# Fitting a minibinder to a DUF3240 protein

An isoleucine stands out on one helix of the target, a hydrophobic side chain in a site rich in threonines and charged residues. The target is a DUF3240 domain-containing protein from Sphingomonadales, possibly a single domain of it, and its partner is a 64-residue minibinder.

Target sequence: MADARLTFYCTAADVDLIAEALREITSRPVHVWSEQVFGLDFSDASAQESVTGQLDRRAIELAVTRSTAQTLIDRVAALPRKAPVRWHLTPIEAEGRLS

Starting binder: FRVRPVETLEDYREQLAELAKESGGDREAAETFKRIIEVEQRRRPGFAEFRAEMSRIYDEIMSQ

This is the structural model for those sequences.
């Protein structure tokens, strides 16, 4: 029973590396989507992103137990990523699957 | 618990025991840790035997 929602925010360059690494080590569905992040002065912004003030980013999300989430954070930290990754851990009250 | 390098079966045993204790026997966390080590070690000579011994250690630790 998952009790946490773990979300990683990364660049497009790193998304396949991270998502594939997660797929290899968990049976949980790994959700991926694209987003634009508004802001300036991000150290990992490309030249184009710095001009527009919009970062092209990906979110990678899965529901897990808290102990599993910590292990996954450590795994992603050890991957040969090109840019920093932000993450959120959000408690969830319940989960289910409707068939 | 922090994932550390696992070079030997004893490294695995020690870290799995620590994880099991700190997580209250969380099986999802233990399975995830085992899969991480399997991925890291899959190209070692004798991997099939190493993996089989990991499974025996897993069953021993997680049955406590």
């Amino acid at each position: 029973m998952a009790d946490a929602r773990l979300t990683f925010y990364c660049t497009a360059a790193d998304v396949d590396l991270i998502a594939e690494a997660l797929r290899e080590i968990t049976s949980r569905p790994v959700h991926v989507w694209s987003e634009q992040v508004f802001g300036l002065d991000f150290s990992d912004a490309s030249a184009q992103e710095s001009v527009t003030g919009q970062l092209d980013r990906r979110a990678i999300e899965l529901a897990v137990t808290r102990s599993t989430a910590q292990t996954l954070i450590d795994r992603v930290a050890a991957l040969p990523r090109k840019a920093p990754v932000r993450w959120h851990l959000t408690p969830i009250e319940a989960e289910g699957r409707l068939s | 618990f922090r994932v550390r390098p696992v070079e030997t079966l004893e490294d695995y045993r020690e870290q799995l025991a620590e994880l099991a204790k700190e997580s209250g026997g969380d099986r999802e966390a233990a399975e995830t840790f085992k899969r991480i080590i399997e991925v890291e070690q899959r190209r070692r000579p004798g991997f099939a035997e190493f993996r089989a011994e990991m499974s025996r250690i897993y069953d021993e630790i997680m049955s406590q």

Every structure and binding outcome here is predicted by computer, with nothing measured. Each design makes replacements in the current lead, the best binder so far, and is compared with it.

## 1. Phe1 to His and Val39 to Tyr

What happens when binder Phe1, which grazes target Thr71 and Asp74, becomes His, and Val39, which rests on target Glu24 from the binder's second helix, becomes Tyr?

Predicted affinity falls sharply, and no reliable bound structure emerges. Tyrosine may be too bulky here, but neither replacement can be blamed alone.

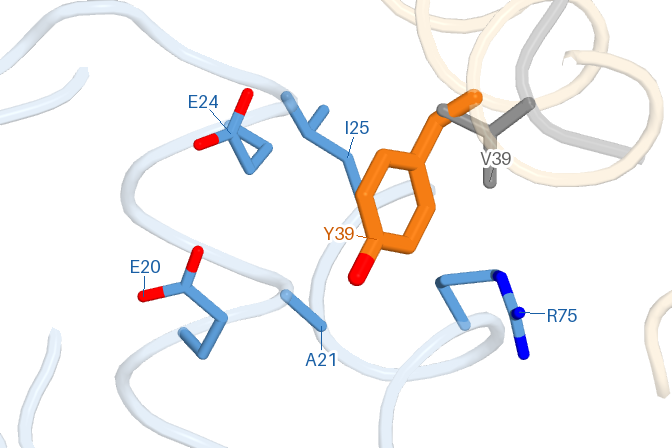
Val39 to Tyr, with the old side chain in gray, the new one in orange, and target Glu20, Ala21, Glu24, Ile25 and Arg75 in blue. Dashes in these pictures mark polar contacts in a single prediction; the text counts only contacts that most of the models share.

## 2. Ala29 to Tyr

Binder Ala29, on the second helix, lies against target Ser67 and hydrogen-bonds through its backbone to target Thr68. How does Tyr fare here?

Predicted affinity is far lower, and the binder's placement becomes uncertain. A large ring probably prevents the close approach that the backbone hydrogen bond needs.

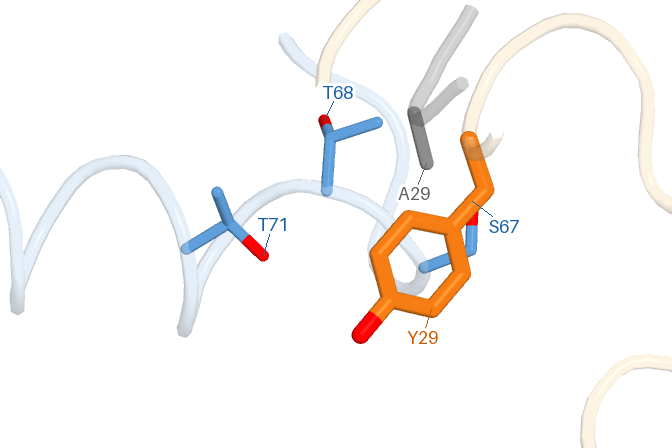
Ala29 to Tyr, beside target Ser67, Thr68 and Thr71.

## 3. Arg35 to Gly

Further along that helix, binder Arg35 leans on target Ile25. What does Gly do in its place?

Predicted affinity falls, with no dependable model of the complex. Glycine offers no side chain to cover the isoleucine, and its flexibility may also weaken the helix.

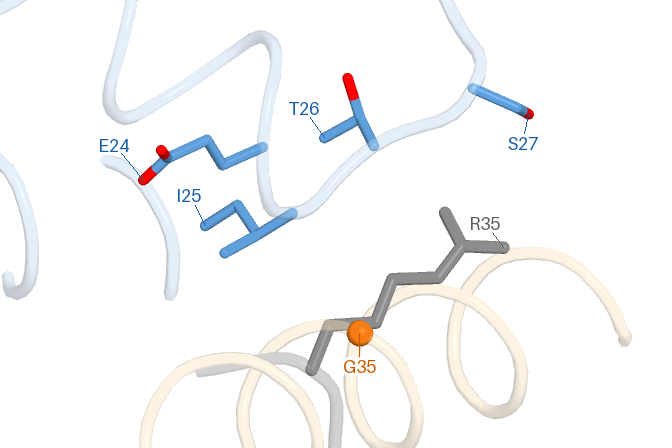
Arg35 to Gly, near target Glu24, Ile25, Thr26 and Ser27.

## 4. Glu40 to Ile

Binder Glu40, late in the second helix, forms a salt bridge with target Arg75. What if it becomes Ile?

Predicted affinity falls steeply, and the binder finds no convincing position. A branched hydrophobic side chain is probably a poor neighbor for the charged arginine.

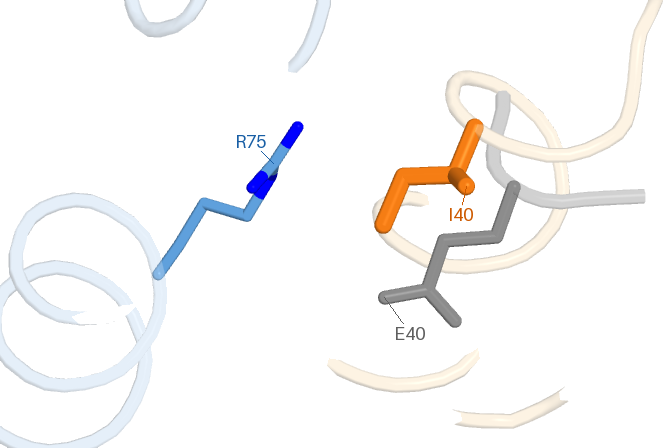
Glu40 to Ile, with target Arg75.

## 5. Glu28 to Gln

Early in the second helix, binder Glu28 forms a salt bridge with target Arg28, hydrogen-bonds to target Thr65 and Thr68, and touches target Val64. How does Gln compare?

Predicted affinity is much lower, and no trustworthy complex results. Glutamine keeps the shape but drops the charge, on which this particular lead may depend.

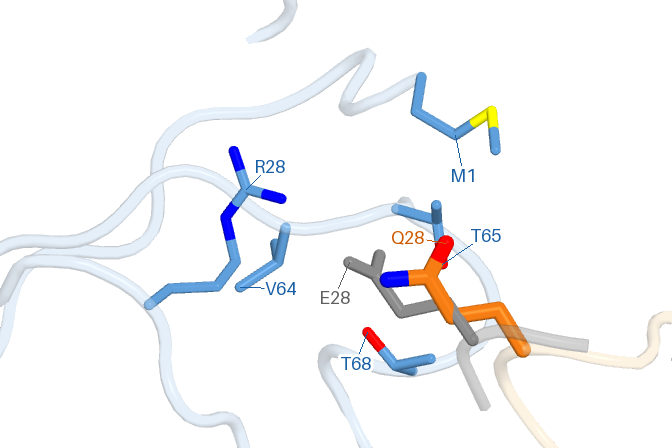
Glu28 to Gln, among target Arg28, Val64, Thr65 and Thr68.

## 6. Thr32 to Phe

Binder Thr32, also on the second helix, sits against target Thr68. What comes of replacing it with Phe?

There is a large fall in predicted affinity, and the bound arrangement is unclear. The ring probably needs more room than the space between the target's helices allows.

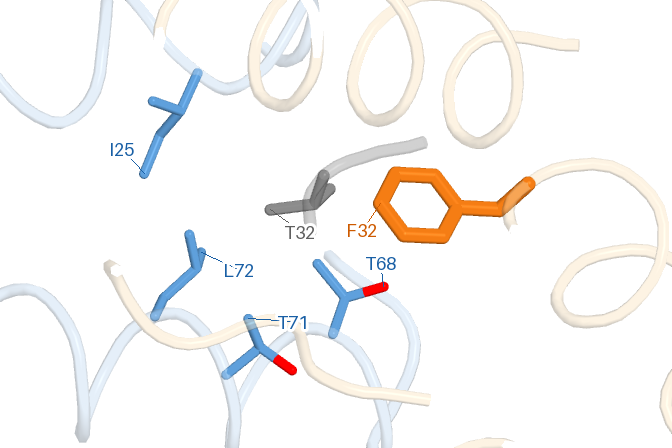
Thr32 to Phe, overlaid on the current lead's pose, with target Ile25, Thr68, Thr71 and Leu72.

## 7. Glu40 to Gln

What happens when Gln replaces binder Glu40, the salt-bridge partner of target Arg75?

Predicted affinity is about the same, so the starting binder remains the current lead. Gln40 only brushes the arginine. This suggests that the glutamate's bridge adds little, and that isoleucine cost more than a lost charge.

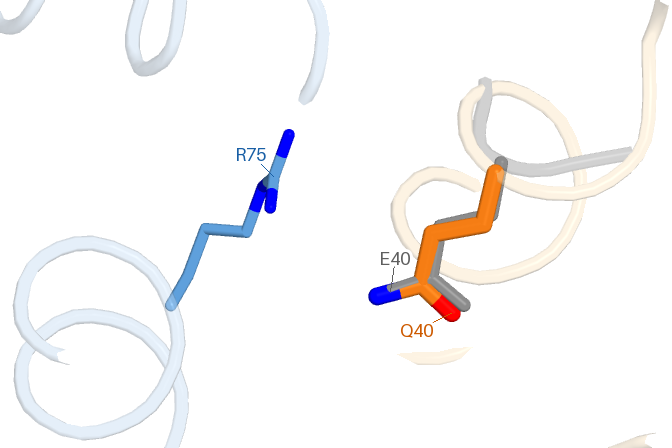
Glu40 to Gln, with target Arg75.

## 8. Thr32 to Val

Binder Thr32 touches only target Thr68. How does Val fare there?

Predicted affinity rises sharply, and this design becomes the current lead. Val32 nestles against target Ile25 and Thr26 as well as Thr68. Valine has a methyl where threonine has a hydroxyl, which likely suits the isoleucine without the bulk of phenylalanine. Elsewhere, binder Phe1 gains a backbone hydrogen bond to target Thr71, while binder Val3 lets go of target Asp74.

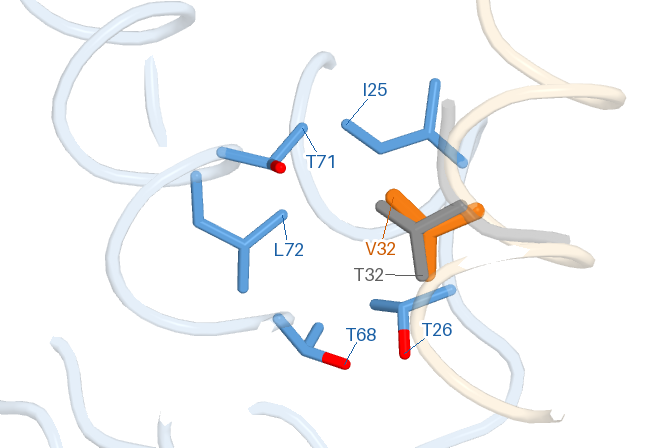
Thr32 to Val, among target Ile25, Thr26, Thr68, Thr71 and Leu72.

## 9. Glu40 to Asp

With Val32 in place, what if binder Glu40, paired with target Arg75, is shortened to Asp?

Predicted affinity is higher, and Asp40 joins the current lead. The salt bridge persists, although another, between binder Arg42 and target Glu24, disappears. The contacts do not explain the gain, though a shorter side chain may give up less freedom on pairing.

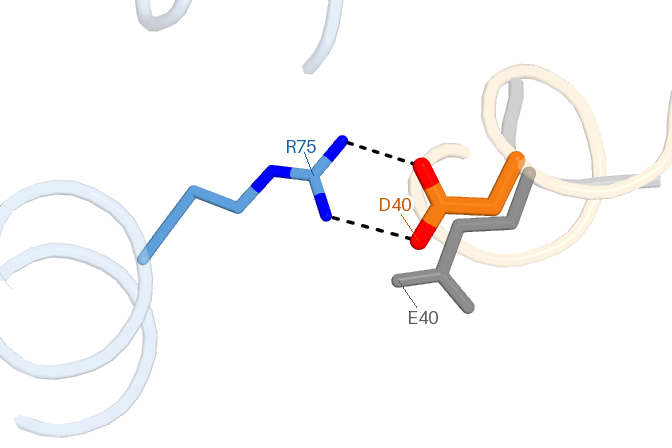
Glu40 to Asp, with target Arg75.

## 10. Arg35 to Trp

Binder Arg35 now hydrogen-bonds to the backbone of target Glu24 besides covering target Ile25. What does Trp do here?

Predicted affinity falls a long way, leaving no credible bound structure. Taken with the glycine result, this suggests that the position suits a long, flexible side chain with a polar tip.

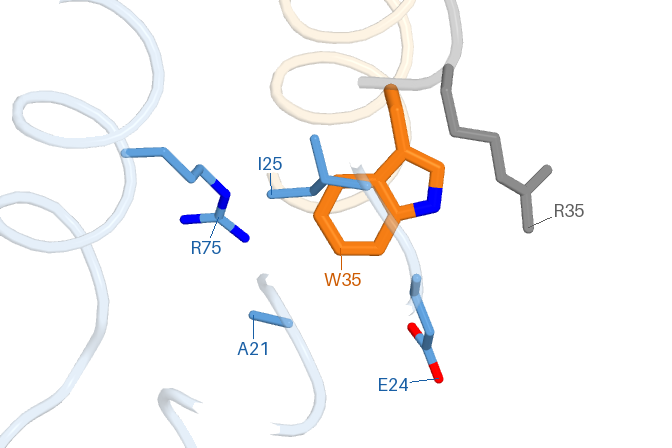
Arg35 to Trp, near target Ala21, Glu24, Ile25 and Arg75.

## 11. Phe1 to Ala and Arg2 to Ser

In the binder's opening loop, the Phe1 backbone hydrogen-bonds to target Ser67 and Thr71, and Arg2 forms a salt bridge with target Asp74. What if they become Ala and Ser?

Predicted affinity is far lower. Neither new residue keeps a lasting hold on the target, although binder Glu28 picks up target Val64. The loop seems to lose its anchoring, but the two replacements cannot be judged separately.

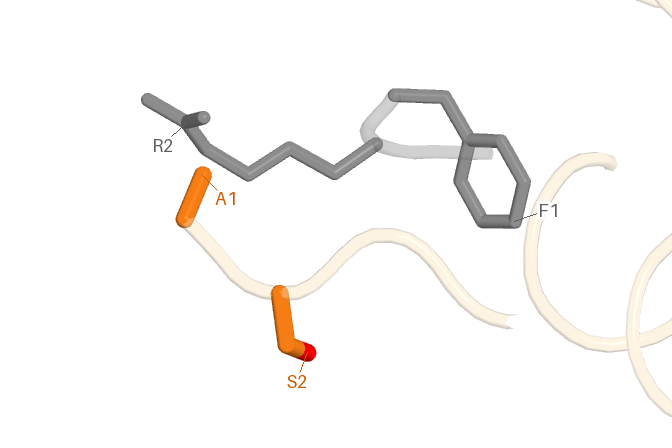
Phe1 to Ala and Arg2 to Ser, with the old binder overlaid on the new pose and no target residue near enough to draw.

## 12. Ile36 to Met

Binder Ile36, on the second helix, presses against target Ile25. How does Met compare?

Predicted affinity falls. Met36 reaches target Thr71 and Arg75 as well as Ile25, and binder Arg2 and Val3 gain contacts, but binder Phe1 loses its backbone hydrogen bonds. The longer side chain may displace the opening loop, so touching more of the target need not help.

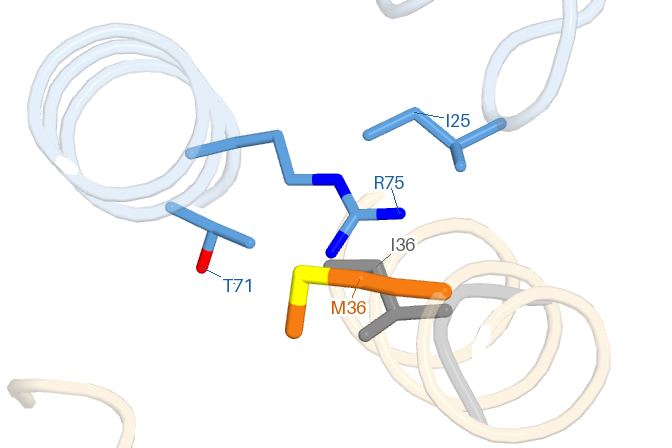
Ile36 to Met, with target Ile25, Thr71 and Arg75.

## 13. Glu28 to Gln

Binder Glu28 still pairs with target Arg28 and hydrogen-bonds to target Thr65 and Thr68. What does Gln do in a lead carrying Val32 and Asp40?

Predicted affinity is essentially unchanged, and the current lead keeps Glu28. Gln28 loses the salt bridge but retains the hydrogen bonds, adds one to the backbone of target Ala63 and touches target Val64. Binder Arg42 also regains target Glu24. The contrast with design 5 suggests that an interface better supported elsewhere can spare this charge.

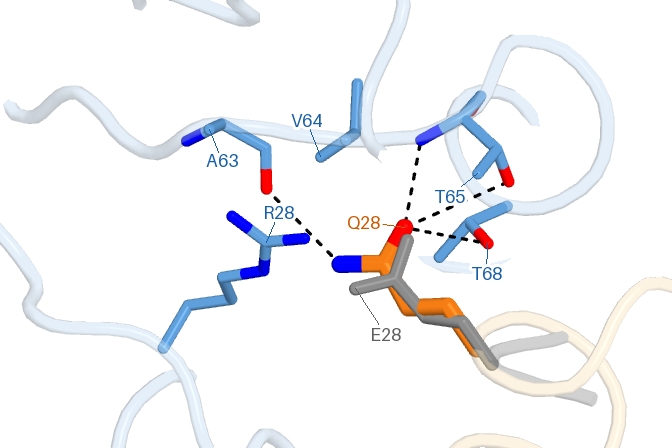
Glu28 to Gln, among target Arg28, Ala63, Val64, Thr65 and Thr68.

## 14. Val3 to Asn

Binder Val3, in the opening loop, only skims target Thr71. What follows if it becomes Asn?

Predicted affinity falls steeply. Asn3 makes no stable contact, and binder Phe1 and Arg2 lose their hydrogen bonds and salt bridge to the target. Valine probably helps hold its neighbors in position.

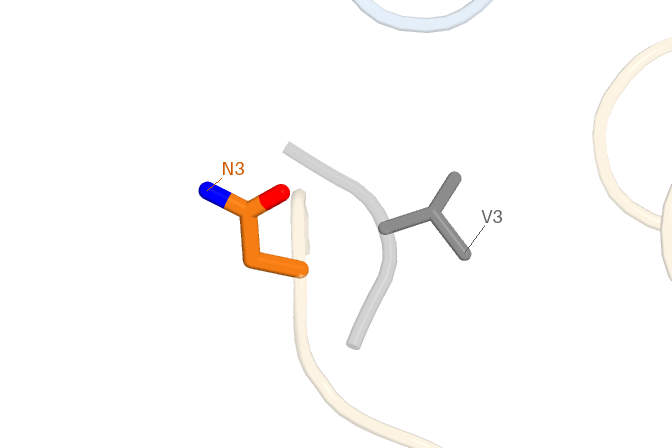
Val3 to Asn, with the old binder overlaid on the new pose and no target residue within drawing range.

## 15. Arg2 to Val and Asp26 to Thr

Binder Arg2 pairs with target Asp74, while binder Asp26, in the loop before the second helix, hydrogen-bonds to target Thr65 and touches target Ser67. What if they become Val and Thr?

Predicted affinity is much lower. Neither new residue engages the target, and binder Glu28 and Ala29 lose their hydrogen bonds to target Thr68. New contacts from binder Phe1 and Arg42 apparently cannot compensate. Either replacement, or both, could be responsible.

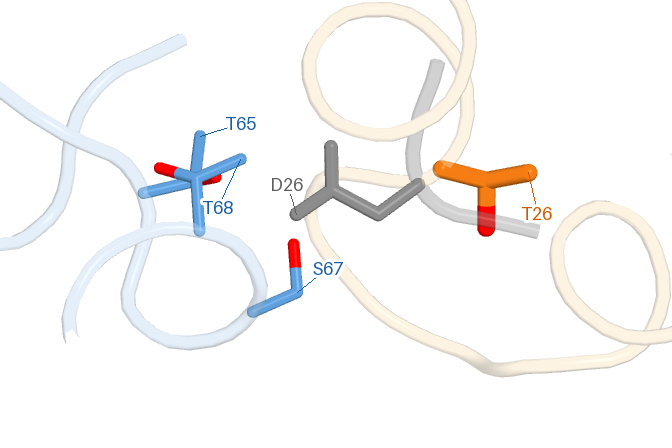
Asp26 to Thr, beside target Thr65, Ser67 and Thr68.

## 16. Asp26 to Leu

What happens when only binder Asp26, lying against target Thr65 and Ser67, changes to Leu?

Predicted affinity falls sharply, and the binder cannot be placed reliably. Leucine's side chain cannot hydrogen-bond, and threonine also missed the contact, so this hydroxyl-rich patch may favor aspartate's short carboxylate.

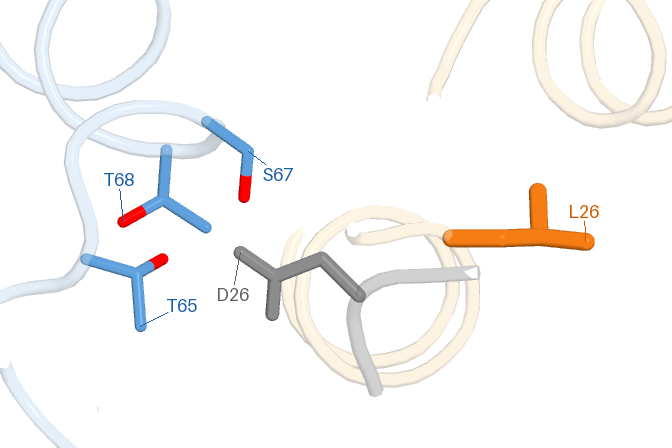
Asp26 to Leu, beside target Thr65, Ser67 and Thr68.

## 17. Lys34 to Phe and Gln41 to Leu

Binder Lys34 and Gln41 sit on the second helix without consistently touching the target. How do Phe and Leu fare in their places?

Predicted affinity rises, and both enter the current lead. Neither settles against the target. Binder Arg2 gains contact with target Gln70 and binder Arg42 pairs with target Glu24, while binder Glu28 loses a hydrogen bond to target Thr65. These shifts offer no clear explanation, though one or both replacements may steady the binder's own fold.

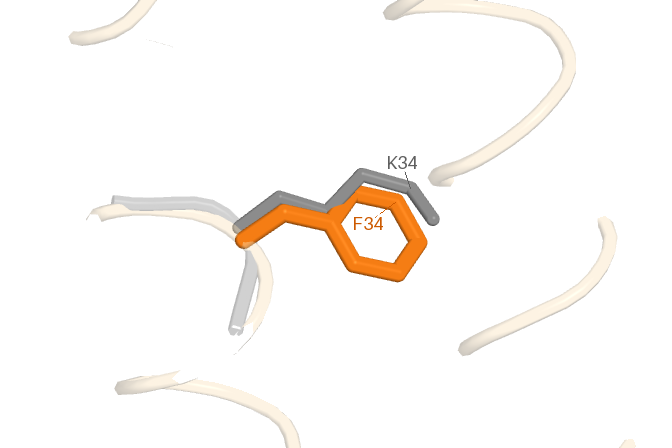
Lys34 to Phe, with no target residue close enough to draw.

## 18. Val32 to Thr and Asp40 to Glu

Binder Val32 touches target Ile25, Thr26 and Thr68, and binder Asp40 pairs with target Arg75. What if they return to Thr and Glu?

Predicted affinity is far lower. Glu40 keeps the salt bridge, but Thr32 reaches only target Thr68, and the opening loop loses some contacts. Designs 8 and 9 suggest that both replacements contribute, with position 32 probably costing more.

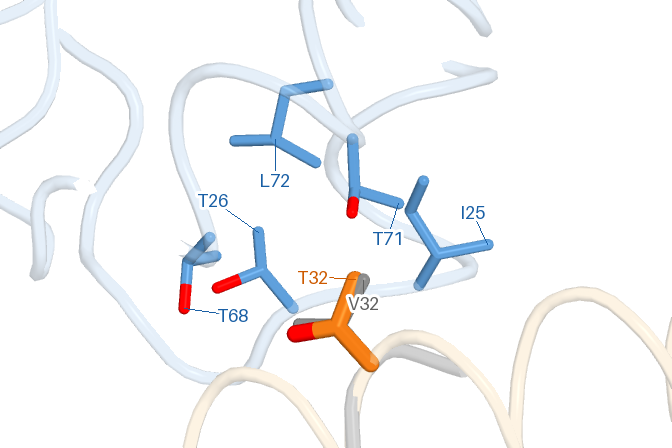
Val32 to Thr, among target Ile25, Thr26, Thr68, Thr71 and Leu72.

## What this target wants from a binder

Design 17 is the best overall, with far higher predicted affinity than the starting binder. It carries Thr32 to Val, Lys34 to Phe, Glu40 to Asp and Gln41 to Leu.

Final binder: FRVRPVETLEDYREQLAELAKESGGDREAAEVFFRIIEVDLRRRPGFAEFRAEMSRIYDEIMSQ

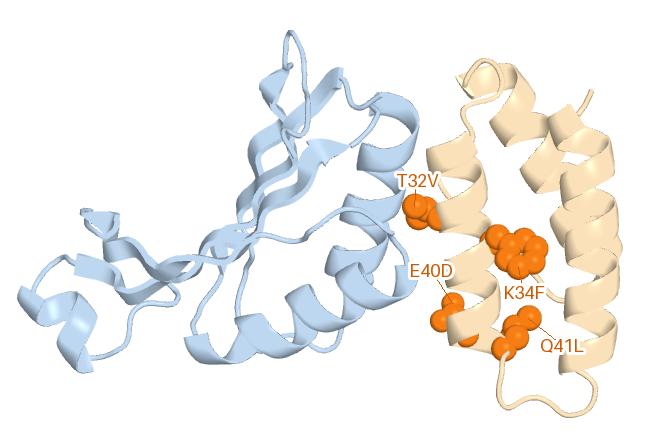
The whole final complex, with the target in pale blue, the binder in pale orange and side chains that differ from the start as orange spheres.

The predictions favor a helix that covers target Ile25 with compact hydrophobic side chains, binder Val32 and Ile36, flanked by the long, flexible Arg35. Against target Thr65, Ser67 and Thr68, they favor binder Asp26, a small residue at 29 and a hydrogen-bonding side chain at 28, where glutamate is safer than glutamine.

Around the edge, the favored design pairs binder Asp40 with target Arg75, binder Arg2 with target Asp74 and, less consistently, binder Arg42 with target Glu24. The predictions also favor keeping the binder's opening loop intact, including Val3, and taking Phe34 and Leu41 together away from the contact surface.

They argue against large rings at binder positions 29, 32 and 35, glycine at 35, methionine at 36, and hydrophobic replacements at 26 or 40, where the target presents polar partners.